A binder for the STAS-like domain-containing protein from the DPANN group faces a mixed surface, where greasy and charged side chains sit side by side on helices, strands and loops. It has to cover the nonpolar patches without stranding polar groups away from water. The binder here is a nanobody. Every structure described is a model, and every ranking reflects a predicted interface, with no affinity measured.

The target sequence is: MVKKVILLYKEFGDNIITRDTFSHFFERINSSREKEIVIDFKKVGFISRSCADEYLKLKKRSEKSIVERNLSNEVKSMFKVVEYQLREANFSFTPKNPANVLSIPA

The starting nanobody is: QVQLQESGGGLVQAGGSLRLSCAASGTISNIFLMGWYRQAPGKERELVAGIFSLGFTIYADSVKSRFTISRDNAKNTVYLQMNSLKPEDTAVYYCAASYLDDVDKLYWGQGTQVTVSS

The predicted pose of the binder on its target:
Amino acid sequence: MVKKVILLYKEFGDNIITRDTFSHFFERINSSREKEIVIDFKKVGFISRSCADEYLKLKKRSEKSIVERNLSNEVKSMFKVVEYQLREANFSFTPKNPANVLSIPA
Amino acid sequence: QVQLQESGGGLVQAGGSLRLSCAASGTISNIFLMGWYRQAPGKERELVAGIFSLGFTIYADSVKSRFTISRDNAKNTVYLQMNSLKPEDTAVYYCAASYLDDVDKLYWGQGTQVTVSS
């Protein structure tokens, strides 16, 4: 049994906000010889809605067995919001209140 | 477990407005979603509007331009402002909440009747 563990913090740091963050990442995963991938979210404190959406879509298309570990409540909540939005496509989804939008570092 | 108390229902003429309130008490940490469902006679209970702990909101298409959900975190209270009410909005309105650990398990208030006369 061949298994690969990837520390996301080492790849992307603590805030995952850059558009198209995961495209090349999943290209590498899908090209690897390992069939089982563990993606470790330790020290990742935030993911943007768009990056979470990208991640879930790319994961769905992957043939690898992908398991996430060590999700913070904030990151877990964002994934659950996106999963809810994708499941409930017939409902209008309003972006986060502007007063609560995180500032993106330059 | 969370306890939910609705208020603000009543009888209103078409085109009128009402504001529903839902106060949450008990175990309120790690709530994922709070919102409003409604059930008209002979119909299934349907989601009307929700507000996630992260601040995103969701609306049924039938209400999105007329209803506004909001939250007062200091009071642990969610509001539904209902404007331009139509007879089709007549229903029992239920406050609901779920926790992050099981987002599909909903906890319900007792319901409040909204009746919109033509």
């Amino acid at each position: 049994m061949v298994k690969k563990v990837i520390l996301l913090y080492k790849e992307f740091g603590d805030n995952i906000i850059t558009r198209d963050t995961f495209s090349h990442f999943f290209e590498r995963i899908n090209s690897s010889r390992e069939k089982e991938i563990v993606i470790d979210f330790k020290k990742v404190g935030f993911i943007s809605r768009s990056c979470a959406d990208e991640y879930l879509k790319l994961k769905k298309r992957s043939e690898k067995s992908i398991v996430e570990r060590n999700l913070s409540n904030e990151v877990k909540s964002m994934f659950k919001v996106v999963e809810y939005q994708l499941r409930e496509a017939n409902f209008s989804f309003t972006p986060k209140n502007p007063a609560n939008v995180l500032s993106i570092p330059a | 477990q969370v306890q939910l108390q609705e208020s603000g229902g009543g009888l209103v003429q078409a085109g009128g407005s009402l504001r529903l309130s839902c106060a949450a008490s008990g175990t309120i940490s790690n709530i994922f979603l709070m919102g409003w469902y409604r059930q008209a006679p002979g119909k299934e209970r349907e989601l009307v509007a929700g507000i996630f702990s992260l601040g995103f909101t969701i609306y049924a298409d039938s209400v999105k331009s007329r209803f506004t959900i909001s939250r007062d975190n200091a009071k642990n209270t969610v509001y539904l402002q209902m404007n331009s009410l139509k007879p089709e909005d007549t229903a029992v309105y239920y406050c609901a909440a779920s926790y992050l650990d099981d987002v599909d398990k909903l906890y319900w208030g007792q319901g409040t009747q909204v009746t919109v006369s033509s």

Residues are numbered sequentially along each chain, with no antibody numbering scheme. Each variant is a mutation of the template, meaning the best nanobody so far, and is compared with it.

What happens when a CDR2 leucine becomes aromatic? L54F replaces a side chain that rests against the target's helical residues S77 and M78. The variant ranks far lower, and no reliable binding mode emerges. A rigid ring may be too bulky for the space beside this helix.

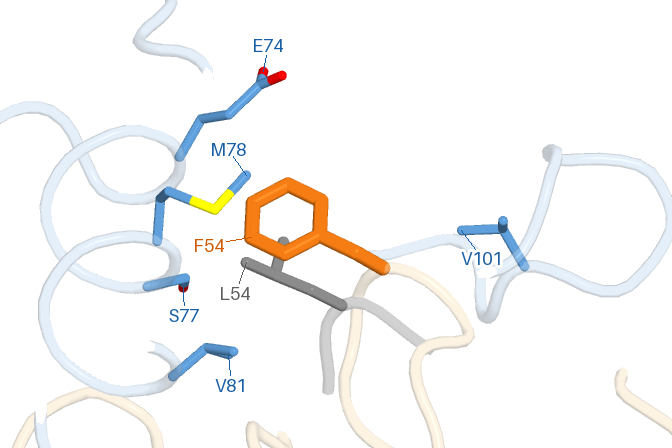
The L54F site near target residues S77, M78 and V81, with the old side chain in gray, the new one in orange and the target's residues in blue. These views use one predicted model apiece and draw its polar contacts as dashes; the text goes by what most predictions agree on, which may be fewer bonds.

Can valine stand in for a nearby phenylalanine? F56V alters a CDR2 residue that touches the target's R49, M78, V81, F93, P95 and K96. It underperforms badly in silico. The model cannot place the nanobody with confidence, plausibly because valine is too short to fill the space the ring occupies.

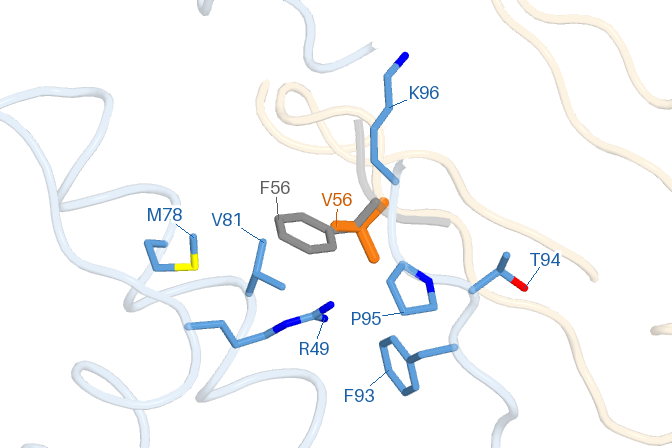
F56V among target residues R49, M78, V81, F93, P95 and K96.

How much does a hydroxyl group matter in CDR1? F32Y adds one to the ring lying against the target's K80 and V81. This variant also ranks much lower, with its placement uncertain. The hydroxyl may be crowded or lack a hydrogen-bond partner, though no contacts are available to confirm either idea.

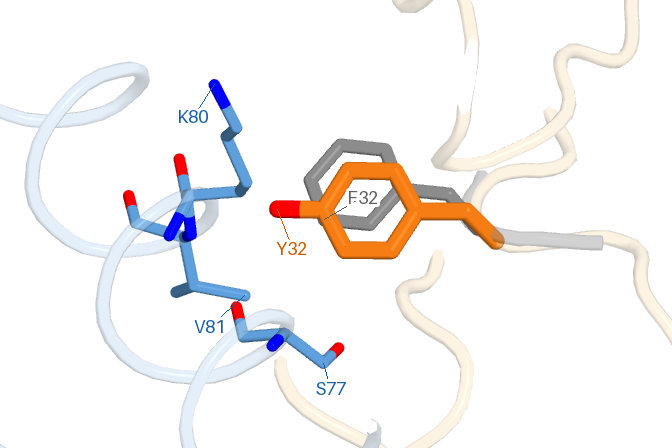
F32Y beside target residues S77, K80 and V81.

What if a CDR3 side chain is trimmed? L100A shortens the leucine that meets the target's N73, K76 and S77. The ranking falls steeply, and the modelled complex is unreliable. Even polar residues offer carbon atoms to lean on, and alanine probably cannot reach them.

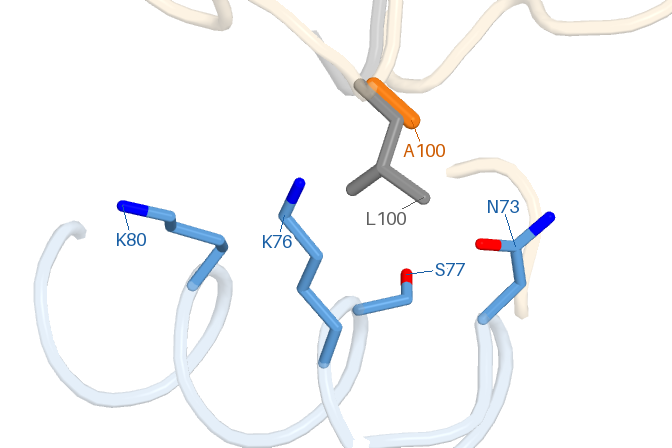
L100A with target residues N73, K76, S77 and K80.

How does an amide compare with a hydroxyl in CDR2? S53N replaces a serine that only grazes the target's S77. The variant outperforms the template in silico by a wide margin and takes its place. The new asparagine hydrogen-bonds to S77, lies against the target's L102 and I104, and pairs its backbone with that of L102. Elsewhere, nanobody I31 meets target L102, nanobody R71 bonds to the backbone of target N100, and nanobody D61 forms a backbone hydrogen bond with target N90. The longer polar side chain seems to bridge the helix and the target's C-terminal loop, helping that loop settle against the nanobody.

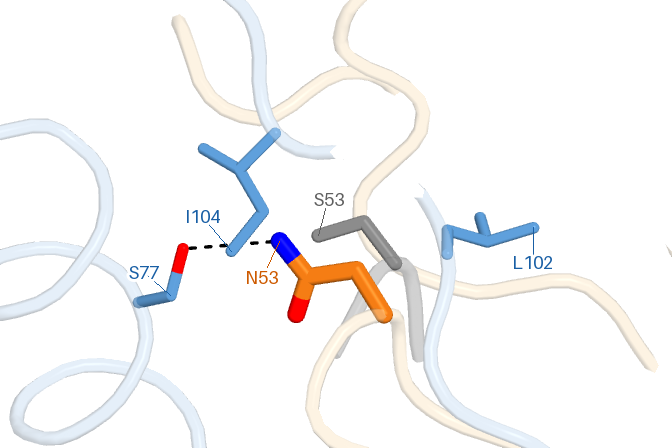
S53N with target residues S77, L102 and I104.

Does a charge suit position 58? I58K, made on the template now carrying N53, replaces a CDR2 isoleucine nestled against the target's Y84, F91 and F93. It ranks far lower. The lysine forms a salt bridge with target E88, and the nanobody shifts, gaining another between its D101 and target K76. Contacts from nanobody I31, L47 and I51 to target L102, Y84 and N100, respectively, disappear. Exposed ion pairs apparently do not repay the loss of nonpolar packing in the aromatic cluster.

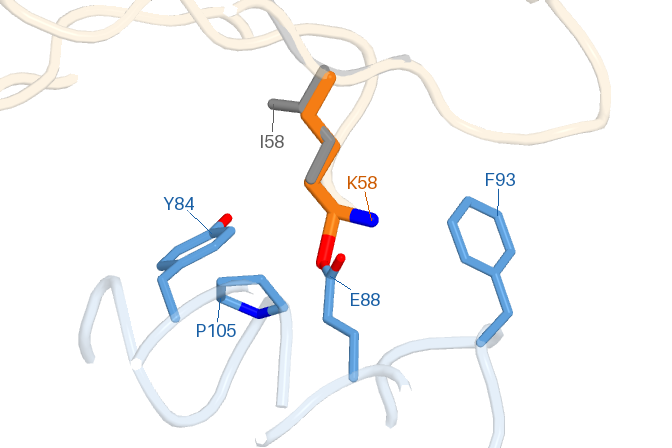
I58K near target residues Y84, E88 and F93.

What follows from giving a CDR2 glycine a long side chain? G55K changes a residue whose backbone hydrogen-bonds to that of the target's N97. The variant underperforms heavily in silico and yields no trustworthy complex. Glycine permits close approach and unusual backbone angles, and this spot may require either.

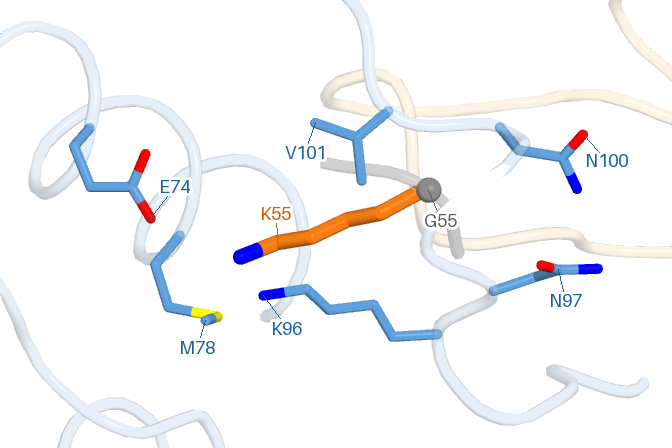
G55K near target residues K96, N97, N100 and V101.

Are leucine and isoleucine interchangeable in CDR1? L33I moves the branch point of a side chain that contacts the target's Y84. The result ranks lower, by a clear but less drastic margin. Isoleucine only brushes Y84, and nanobody L47 loses that tyrosine too, while I31 and N53 give up a contact and a backbone bond with target L102. Nanobody F56 gains contact with target F93 and P95, and nanobody L100 with target K80, evidently without compensating. Branching nearer the backbone probably leaves less bulk where Y84 sits.

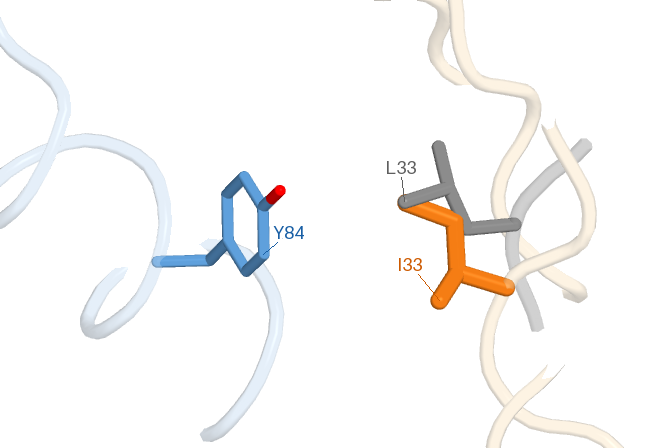
L33I beside target residue Y84.

How does an acid fare at position 31? I31D replaces the CDR1 isoleucine that touches the target's L102. It ranks far below the template, and the model finds no convincing arrangement. A carboxylate beside leucine would likely shed water without gaining a polar partner.

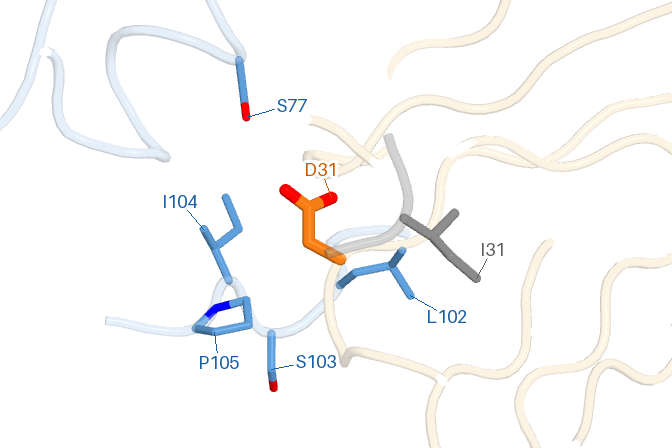
I31D near target residues L102, I104 and P105.

Can a long, charged side chain serve in CDR3? L100K revisits the leucine lying against the target's N73, K76 and S77. The variant underperforms sharply in silico, with no dependable binding mode. Repulsion from target K76 is possible, but taken with alanine, the result suggests that this spot wants leucine's nonpolar bulk.

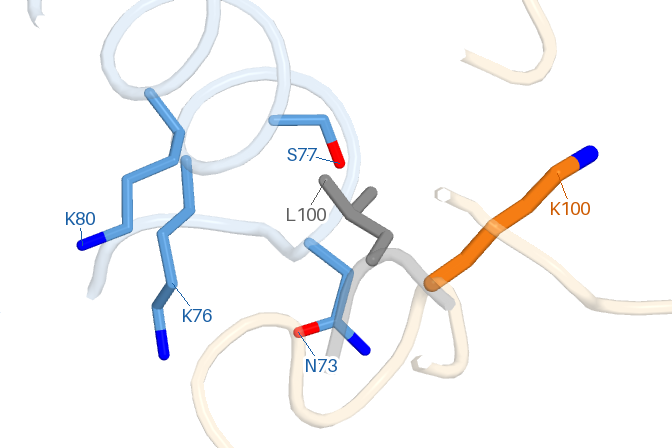
L100K with target residues N73, K76, S77 and K80.

What about a different polar group at position 53? N53H replaces the asparagine that bonds to the target's S77 and L102 and also touches I104. Its rank is much lower, and its placement is doubtful. Histidine can make hydrogen bonds, but its ring may be too large or wrongly angled for a gap that serine underfills and asparagine fits.

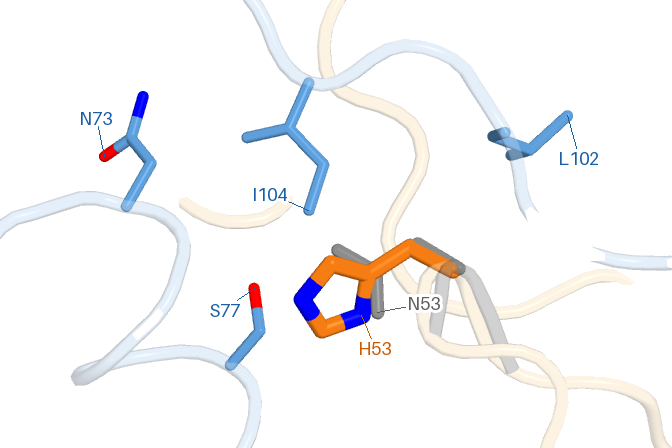
N53H among target residues S77, L102 and I104.

How does a small side chain behave at position 55? G55S again replaces the glycine paired with the backbone of target N97. This one ranks far lower. Serine makes only glancing contact with target V101, and the N97 bond is gone. Nanobody N53 loses its backbone bond and packing with target L102, and nanobody L47 leaves target Y84. Since serine and lysine both fare poorly, the likely need is for glycine itself, which lets the target's loop lie close.

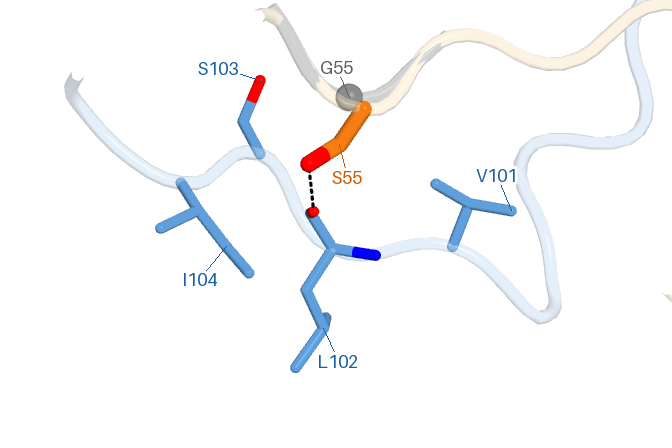
G55S near target residues V101, L102 and I104.

Does phenylalanine at 54 act differently with N53 next door? L54F is made on the current template, where the leucine still contacts the target's S77 and M78. Once more it underperforms by a large margin in silico, leaving the complex unresolved. The repeat suggests that the mismatch belongs to the ring, whichever of these neighbors it has.

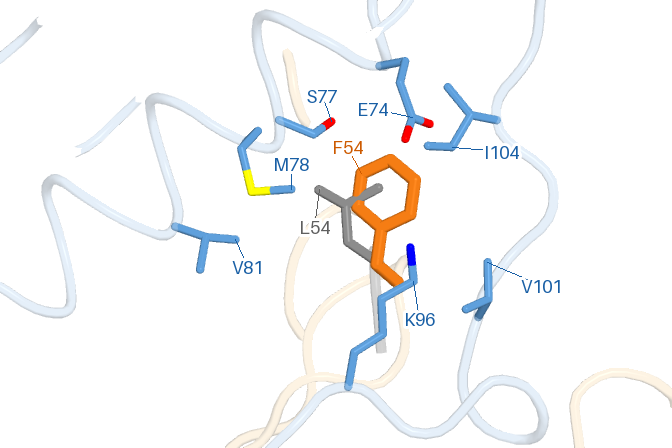
L54F with target residues S77, M78, V81 and I104.

What does the side chain contribute where two backbones pair? Y59I changes a CDR2 tyrosine that leans on the target's T94 while its backbone bonds to target S92. The variant ranks clearly higher and becomes the template. Isoleucine keeps the S92 bond and drops the T94 contact. Nanobody D61 gains contact with target F91 and a hydrogen bond to the S92 backbone, and nanobody I58 reaches target E88, although nanobody L47 loses target Y84. Beta-branched residues favor extended backbones, so isoleucine may steady the strand pairing and help its neighbors engage.

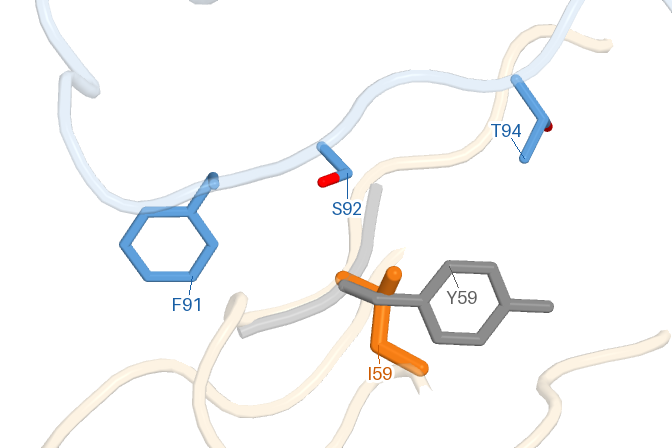
Y59I beside target residues F91, S92 and T94.

What does an isomer do at position 54? L54I is made on the template carrying both N53 and I59, where leucine touches the target's S77, M78 and I104. It ranks about level, so leucine stays. Isoleucine holds S77 and M78 and trades I104 for V81. Given the phenylalanine results, this position appears to accept an aliphatic group of leucine's size with some freedom of shape.

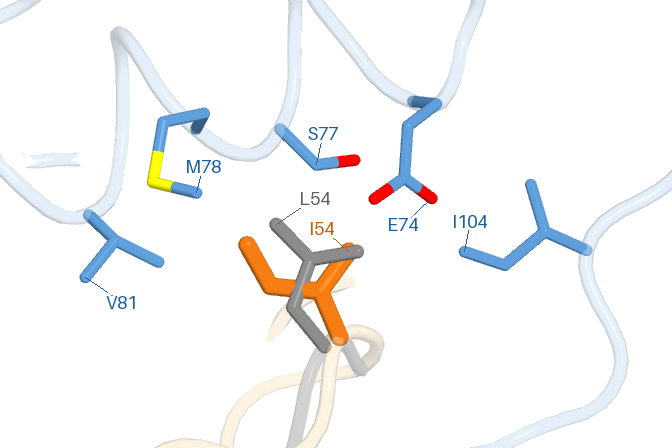
L54I among target residues S77, M78, V81 and I104.

Can an aliphatic group do the work of a CDR2 ring? F52L replaces the phenylalanine set against the target's V81, Y84 and F93. The variant underperforms severely in silico. Leucine reaches the same residues, but nanobody L33 loses target Y84, and nanobody N53 loses its backbone bond and packing with target L102 while pressing closer to S77. The broad ring probably supports the surrounding interface in a way that merely touching the same partners does not.

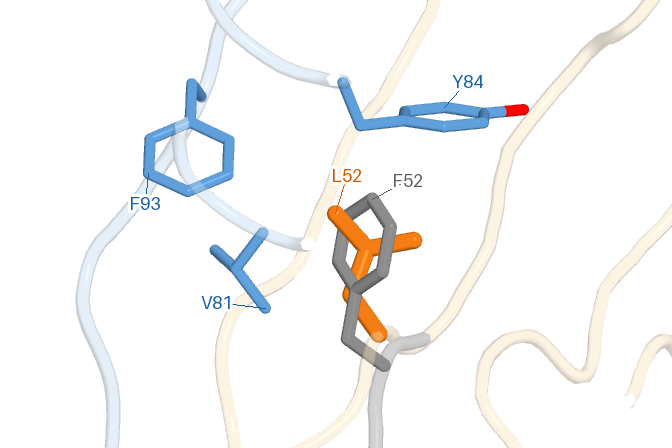
F52L against target residues V81, Y84 and F93.

What happens when a methyl replaces a hydroxyl in the paired strand? T57V alters a CDR2 threonine that hydrogen-bonds to the target's T94 through both backbone and side chain. The ranking is essentially unchanged, and the template keeps threonine. Valine retains the backbone bond and loses the other. Shape and backbone pairing seem to matter more here than the hydroxyl.

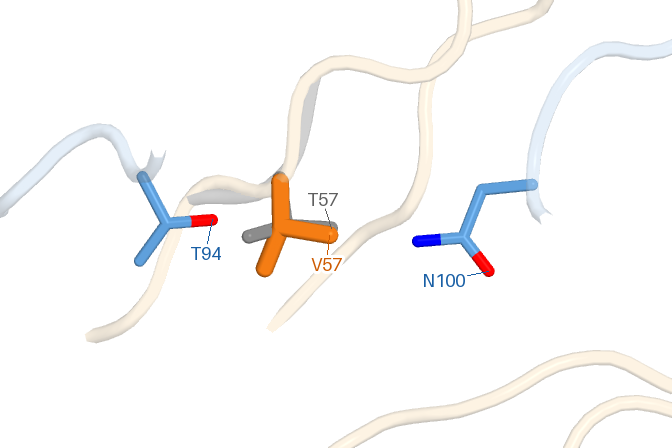
T57V near target residues T94 and N100.

The best design overall carries S53N and Y59I. It ranks far higher than the starting nanobody, and its interface is predicted with confidence.

Its sequence is: QVQLQESGGGLVQAGGSLRLSCAASGTISNIFLMGWYRQAPGKERELVAGIFNLGFTIIADSVKSRFTISRDNAKNTVYLQMNSLKPEDTAVYYCAASYLDDVDKLYWGQGTQVTVSS

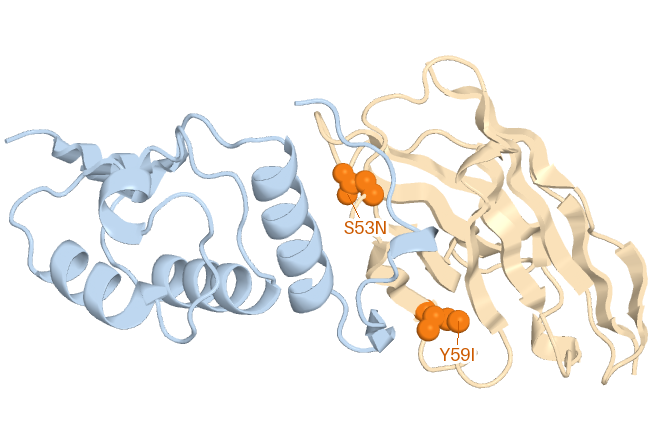
The final complex, with the target in pale blue, the nanobody in pale orange and the side chains changed by S53N and Y59I as orange spheres.

The predictions favor a binder that covers the target's M78, V81, Y84, F91 and F93 with closely fitted nonpolar side chains. On this nanobody, that means phenylalanine at 32, 52 and 56, leucine at 33, isoleucine at 58, and leucine or isoleucine at 54. Nanobody L100 supplies similar bulk against the helix around target K76 and S77.

They also favor holding the target's C-terminal loop, using asparagine at nanobody position 53 to link S77 with L102, glycine at 55 to meet N97, and isoleucine at 31 against L102. Along the target strand containing S92 and T94, backbone pairing appears to count most, with threonine or valine at nanobody position 57 and isoleucine at 59.

The changes to avoid, by these predictions, are charges at nanobody positions 31, 58 and 100, side chains at 55, rings at 53 or 54, a hydroxyl on the ring at 32, and smaller residues at 52, 56 or 100. Even a new salt bridge is not expected to help when it comes at the cost of that close fit.